# Minibinder replacements against glutathione transferase

Target, glutathione transferase: MIKIHHLGHSQSERILWLCEELGLPYRLQHYTRDPVTRLSPPELLALHPLGAAPVLEDGDLLLAESAAIVEYLIGRHGAGRLKPGPEHPDYAAFLYCWFHFANGNLQPTLLRFMTVGRATAGSDHPVLAATRDRFARLMALIEARLAEVPWLAGEDFSAADIMNVFSLTTMRLFMPVDLAPYPNIRAYLQRIGERPAYRRAMAKGDPDLVPLLS

Starting minibinder: SKNYMTREELDEFYRLLRRLVKGDIDEESKERLKELLKKKFGGPIFSYVEPFVDNPDALIAFIAMYQGF

This is the structural model for those sequences.
Amino acid sequence: MIKIHHLGHSQSERILWLCEELGLPYRLQHYTRDPVTRLSPPELLALHPLGAAPVLEDGDLLLAESAAIVEYLIGRHGAGRLKPGPEHPDYAAFLYCWFHFANGNLQPTLLRFMTVGRATAGSDHPVLAATRDRFARLMALIEARLAEVPWLAGEDFSAADIMNVFSLTTMRLFMPVDLAPYPNIRAYLQRIGERPAYRRAMAKGDPDLVPLLS
Amino acid sequence: SKNYMTREELDEFYRLLRRLVKGDIDEESKERLKELLKKKFGGPIFSYVEPFVDNPDALIAFIAMYQGF
Repeated sequence: MIKIHHLGHSQSERILWLCEELGLPYRLQHYTRDPVTRLSPPELLALHPLGAAPVLEDGDLLLAESAAIVEYLIGRHGAGRLKPGPEHPDYAAFLYCWFHFANGNLQPTLLRFMTVGRATAGSDHPVLAATRDRFARLMALIEARLAEVPWLAGEDFSAADIMNVFSLTTMRLFMPVDLAPYPNIRAYLQRIGERPAYRRAMAKGDPDLVPLLS
Repeated sequence: SKNYMTREELDEFYRLLRRLVKGDIDEESKERLKELLKKKFGGPIFSYVEPFVDNPDALIAFIAMYQGF
């Protein structure tokens, strides 16, 4: 039995969403961020040495790292769905860029921008300007990609979308980003919000959150 | 390298962080918070983190960076 340890307002929404897209049965253990500091609660930190959400149980197996969990679920339980195979025209874009883009570039760049912004509070420090510029370049890459294809890896919705949407939506609760300059991203997020599996996942994981699709 | 905060120390750490964010912390409690920060991050990193006790938003962002998101 799959059990998802889900922290509210966190990247662990990826795992709920993946399970809903694949039609996998799962149990949900919900954790709430500290109401004042918004930090992960101690009981979540104790689950795994990484001290982060998501954490997955599957029988005796305990997994962390959201991209690894996604790969595990697709391979073990999902029959390879939502991942283009080697013969698919979108294979290279999925494998060598957009699936790994989420944890390798988008999320860490936004986290760095947030941290530097708070540490330099109210000043236009050169390091802040550099992190802002780096983030803007990543947003421009996504915007340009979505001018050419409906989903990040190509013509079909895939796990690349599941991995990247958190940083474009829920993460904005912590680091506001104005999406007005990005009409293709905005249209894309509307397409995401139309997916029944996305709506089910967000309703189960974060019932008090209106998804930040715009 | 072992970062030994007991569960009791971690609970105390979170209580002190909440007080800091709310602006409701006395100097004795702030010094205790610094002791726990030093235990959490080690001496060398603590010297860079200690000034953020006067900037709670920055301190929380720094802690969040080390805990993941």

Every structure and outcome described here was computed, and none came from a measurement of binding.

## 1. F52M

Phe52, in helix 3 of the binder, rested against target Ala119. Its replacement with methionine was predicted to be tolerated, and the starting design remained the running best. Met52 had no stable target contact, which suggested that the contact with Ala119 was dispensable.

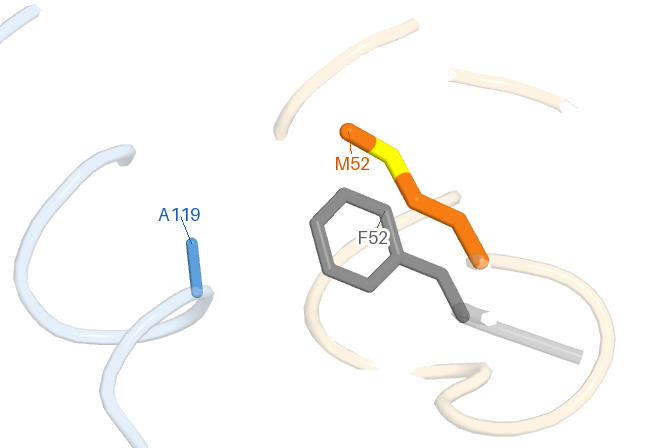
F52M beside target Ala119, with the old side chain in gray, the new one in orange and the target in blue. Each close-up shows one of several predicted models, with close polar atoms joined by dashes; the description keeps to bonds found in a majority of the models.

## 2. R7A/L10M/G68R/F69L

In binder helix 1, Arg7 and Leu10 touched target Pro42, and Arg7 formed a salt bridge with target Glu43. In the binder's tail, Gly68 grazed target Ala52, while Phe69 lay against target Leu111, Met114, Phe166, Met171 and Phe174 and hydrogen-bonded through its backbone to Gln11.

The combination was predicted to be advantageous and became the running best. Arg68 contacted target Ala52, paired with Glu65 and made a backbone hydrogen bond to Gln107. Leu69 kept target Leu111, Met171 and Phe174, its backbone now bonding to Arg33. Met10 stayed on target Pro42, and Ala7 lost contact. The new charge pair was a plausible source of the gain, although this design alone could not separate the replacements.

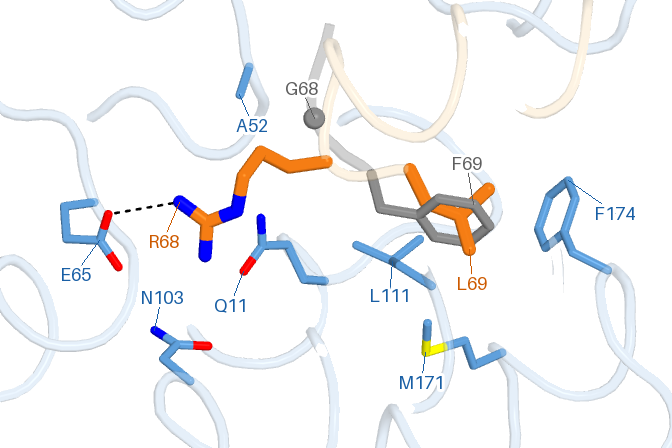
G68R/F69L among target Gln11, Ala52, Glu65, Leu111, Met171 and Phe174.

## 3. L69F

Binder Leu69, which touched target Leu111, Met171 and Phe174, was changed back to phenylalanine. The reversal was predicted to be tolerated but was not carried forward. Phe69 contacted target Leu111, Met114, Phe166 and Phe174, and its backbone bond returned to Gln11. This hydrophobic patch apparently accepted either side chain, making F69L an unlikely explanation for the earlier gain.

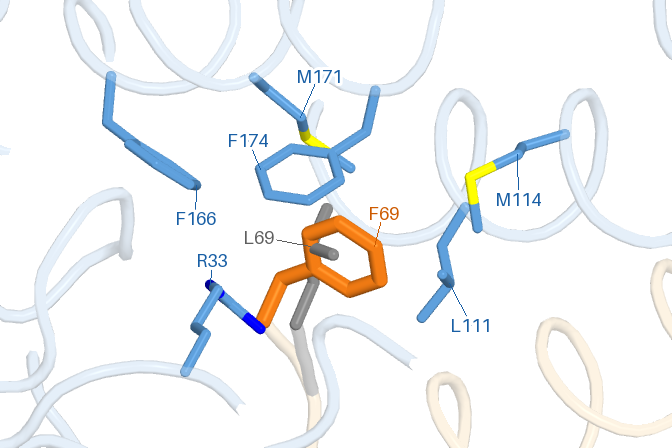
L69F with target Arg33, Leu111, Met114, Phe166, Met171 and Phe174.

## 4. A7Q/R18Y/K22E/P56V

In binder helix 1, Arg18 formed a salt bridge with target Asp34, and both Arg18 and Lys22 leaned on target Val36. Binder Ala7 and Pro56 had no stable target partners.

This set was predicted to be severely damaging, and the binder could not be placed reliably. Removing positive charge and adding negative charge near target Asp34 may have contributed, but there were no dependable contacts to check.

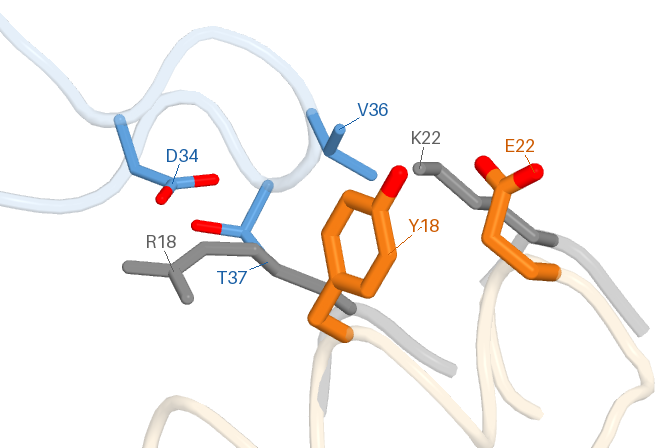
R18Y/K22E with target Asp34, Val36 and Thr37.

## 5. M10E/L17P/R18E/K22R

All these replacements lay in binder helix 1. Met10 touched target Pro42, Leu17 brushed target Thr37 and Leu39, Arg18 paired with target Asp34, and Lys22 met target Val36.

Together they were predicted to be highly damaging. Glu18 put a negative charge beside target Asp34, and binder Tyr14 shifted, losing target Leu39 and its hydrogen bond to the Ser40 backbone. Charge repulsion and distortion of the helix by proline were both plausible causes.

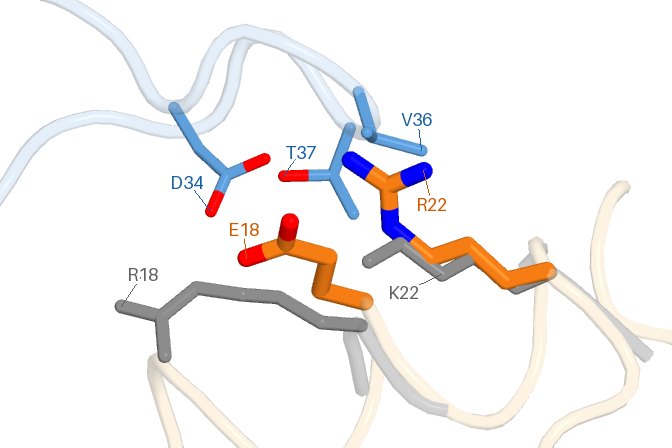
R18E/K22R near target Asp34, Val36 and Thr37.

## 6. R68E

Binder Arg68 contacted target Ala52, Glu65 and Gln107. Reversing its charge was predicted to be damaging, so arginine stayed. Glu68 still reached target Ala52 but lost the salt bridge to Glu65 and the backbone bond to Gln107. This single replacement supported the idea that a positive side chain suited the acidic neighbor on the target.

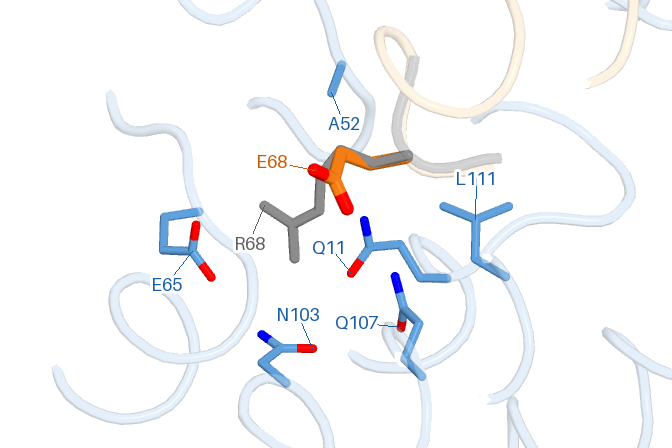
R68E with target Gln11, Ala52, Glu65 and Gln107.

## 7. Y48L

Tyr48, in binder helix 3, had no lasting contact with the target. Leucine there was predicted to be advantageous, and this design became the running best. Leu48 made no lasting contact either, so the interface did not explain the gain. A change in the binder's own helix packing was one possibility.

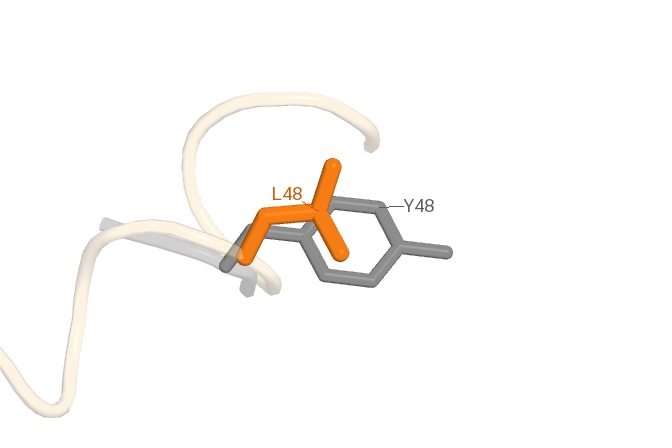
Y48L, with no target residue close enough to be drawn.

## 8. R18K/A61W/F62L/L69T

In binder helix 4, Ala61 sat against target Met114, Thr115 and Arg118, and Phe62 grazed target Thr115. Binder Arg18 paired with target Asp34, and binder Leu69 occupied the hydrophobic patch.

The replacements were predicted to be severely damaging. Lys18 preserved the salt bridge, but the small, polar Thr69 left the patch for target Leu7. The bulky Trp61 lost the backbone hydrogen bond that alanine had made to target Thr115. Lost hydrophobic packing, crowding at position 61, or both could have been responsible.

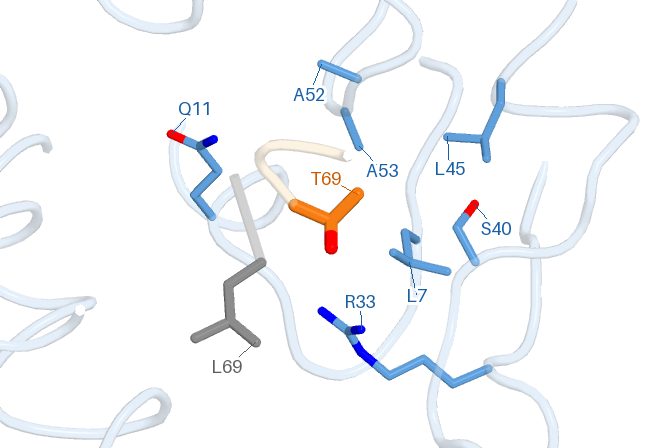
L69T with target Leu7, Gln11, Arg33, Ser40 and Ala52.

## 9. R18Y/A61Q/A64G/L69F

Binder Arg18 contacted target Asp34 and Val36, while binder Ala61 faced the target helix around Thr115. Further along the binder, Ala64 skimmed target Leu39 and Leu69 lay in the hydrophobic patch.

Predicted to be strongly damaging, these replacements left no trustworthy model of the complex. L69F had been tolerated alone, so suspicion fell on the lost charge at 18, the larger polar residue at 61 and the helix-weakening glycine at 64.

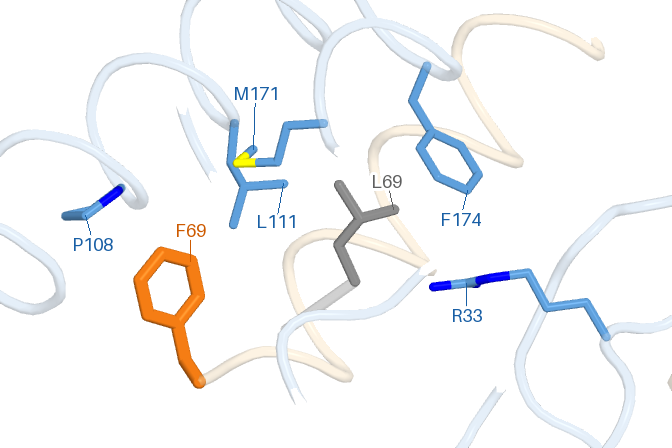
L69F, with the variant overlaid on the earlier design's pose, near target Arg33, Pro108, Leu111, Met171 and Phe174.

## 10. A7R

Binder Ala7, which had no stable target contact, was returned to arginine. The change was predicted to be tolerated, and the running best kept alanine. Arg7 did not recover its original salt bridge with target Glu43, suggesting that this position contributed little in the current design.

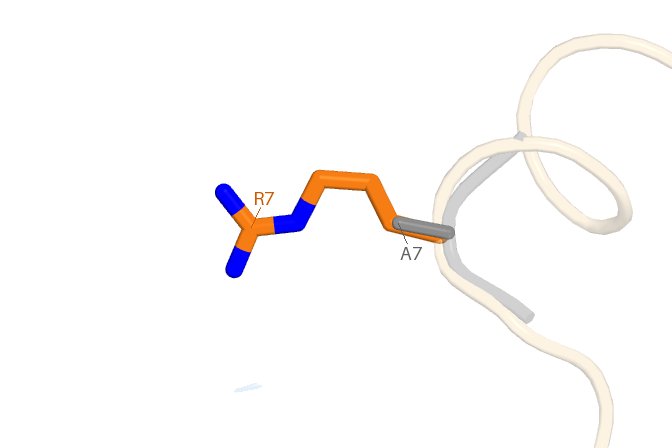
A7R, with no target residue near enough to show.

## 11. Y4N

Tyr4 lay in the binder's N-terminal loop without a regular target partner. Asparagine was predicted to be tolerated and left the running best unchanged. Asn4 also made no steady contact, so the aromatic ring appeared unnecessary here.

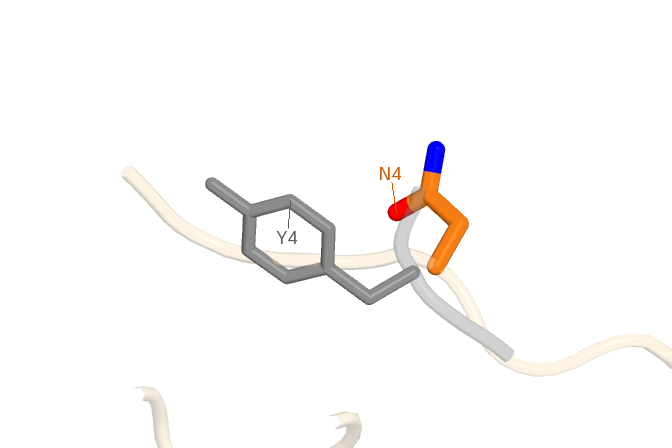
Y4N, with no target residue within drawing range.

## 12. F52R

Binder Phe52, still resting on target Ala119, was replaced with arginine. This was predicted to be severely damaging. Arg52 made no stable target contact, and binder Ala61 lost its backbone bond to target Thr115. Methionine had given up the Ala119 contact without penalty in design 1, so the likelier problem was a charge at a hydrophobic position, perhaps disturbing neighboring helix 4.

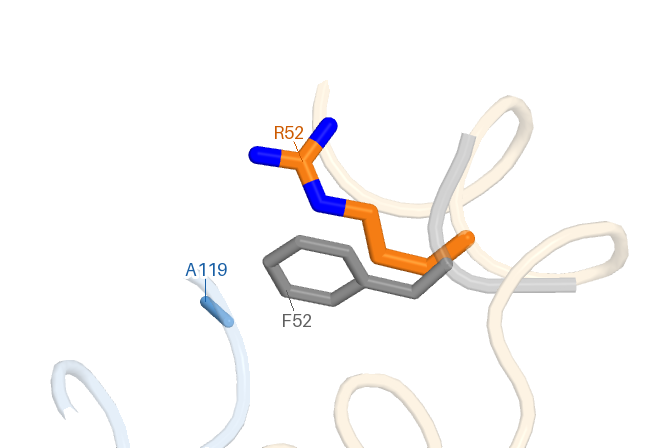
F52R beside target Ala119.

## 13. Y66A

Tyr66, in binder helix 4, did not consistently touch the target. Trimming it to alanine was predicted to be tolerated, though the replacement was not retained. Ala66 likewise had no target partner, implying that this position needed little bulk despite lying in an interface helix.

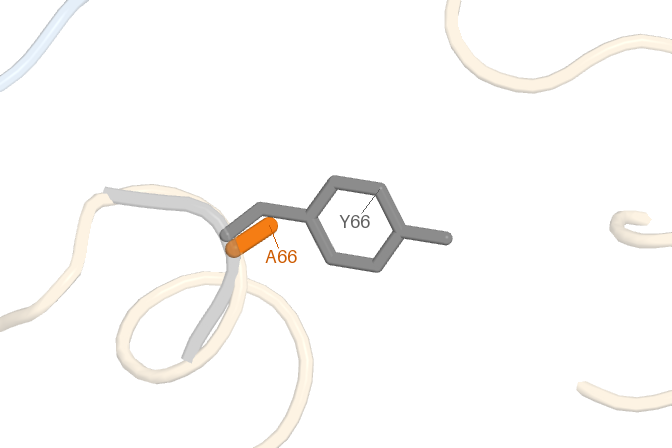
Y66A, with no target residue close enough to appear.

## 14. D11W/A58E/I60L/R68S

Binder Asp11 lightly touched target Pro42. In helix 4, Ala58 met target Arg118 and Ala119, and Ile60 met target Thr37 and Leu39. Binder Arg68 held the salt bridge to target Glu65.

The combined effect was predicted to be highly damaging. Trp11 gained packing against target Pro42 and Glu43, but Glu58 lost its contacts, Leu60 kept only target Thr37, and Ser68 lost the salt bridge. Binder Phe52 and Ala61 also parted from target Ala119 and Thr115, respectively. These scattered losses probably added up, and no single replacement could be blamed.

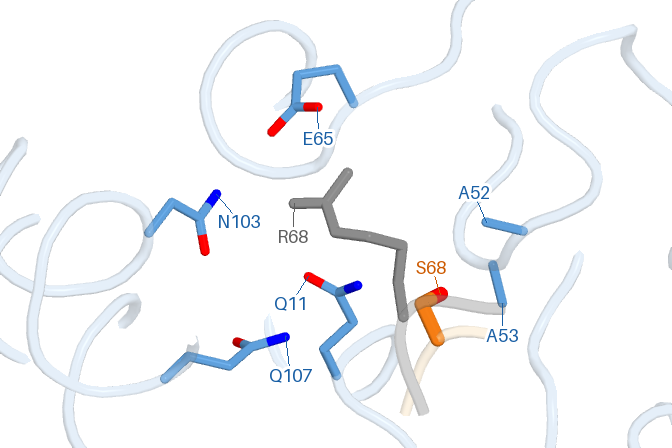
R68S with target Gln11, Ala52, Ala53, Glu65 and Gln107.

## 15. S1K

The binder's first residue, Ser1, made glancing contact with target Pro49. Lysine was predicted to be tolerated, and the running best kept serine. Lys1 found no stable partner, consistent with a chain end that added little to the interface.

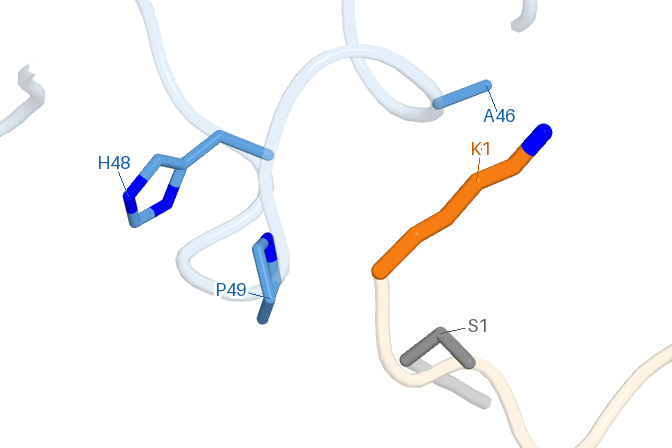
S1K near target Ala46, His48 and Pro49.

## 16. A58Y

Ala58, in binder helix 4, fitted against target Arg118 and Ala119. A tyrosine in its place was predicted to be damaging. Tyr58 kept both contacts and added target Thr115, but binder Phe52 lost target Ala119 and binder Ala61 lost its backbone bond to target Thr115. The larger ring probably wedged apart surfaces that alanine had allowed to meet.

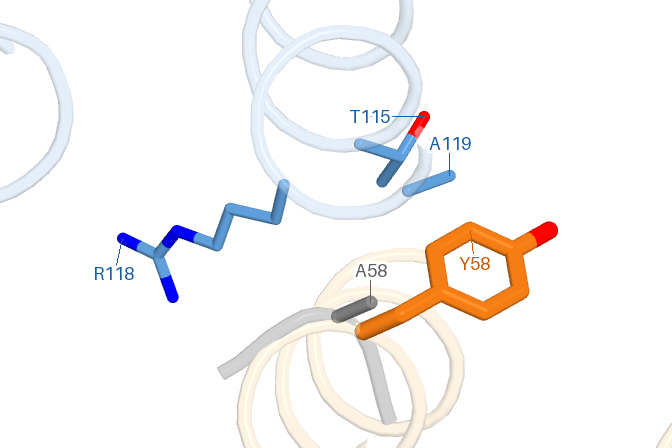
A58Y with target Thr115, Arg118 and Ala119.

## 17. F52L/I60Q/I63V/Y66L

Binder Ile60 and Ile63 both lay against target Leu39, with Ile60 also reaching target Thr37. Binder Phe52 touched target Ala119, while Tyr66 had no target partner.

This group was predicted to be severely damaging. Gln60 hydrogen-bonded to target Arg118 and the Thr37 backbone but no longer covered Leu39. Val63 kept its contact, whereas Leu52 lost target Ala119. The new polar bonds may have been a poor exchange for hydrophobic packing, although none of these replacements was tested alone.

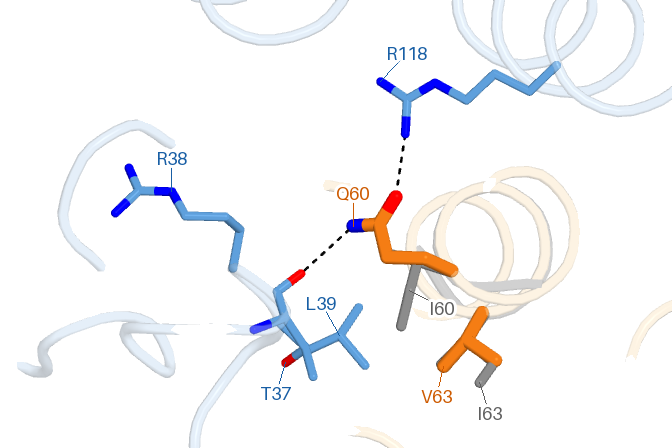
I60Q/I63V with target Thr37, Arg38, Leu39 and Arg118.

## The final design and what the predictions favored

Design 7 was the best overall, carrying R7A/L10M/Y48L/G68R/F69L. It was predicted to improve on the start, and its interface was modelled with confidence.

Final sequence: SKNYMTAEEMDEFYRLLRRLVKGDIDEESKERLKELLKKKFGGPIFSLVEPFVDNPDALIAFIAMYQRL

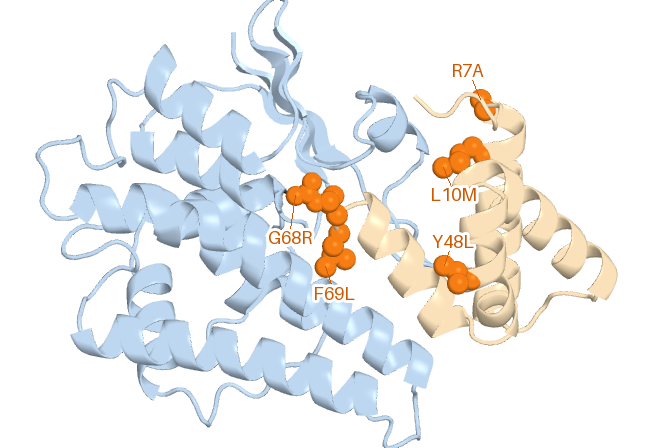
The final complex, with the target in pale blue, the binder in pale orange and side chains that differ from the start as orange spheres.

At the binder's tail, the predictions favored a positive Arg68 beside target Glu65, followed by leucine or phenylalanine against target Leu111 and Phe174. In helix 4, they favored small residues at 58 and probably 61, facing the target helix from Met114 to Ala119, and hydrophobic Ile60 and Ile63 over target Leu39. Helix 3 fared best with Leu48 and a nonpolar residue at 52.

In helix 1, the modelled interface used Met10 and Tyr14 against target Pro42, Arg18 against target Asp34, and Val21 and Lys22 against target Val36. Binder Tyr14 and Gln67 also bonded to the backbone of target Ser40. Support for these positions, as for 60, 61 and 63, came only from contacts or combined replacements.

The predictions argued directly against glutamate at binder position 68, arginine at 52 and a bulky ring at 58. More tentatively, they disfavored an acid at 18, proline within helix 1, bulk at 61 and polar residues at 60 or 69.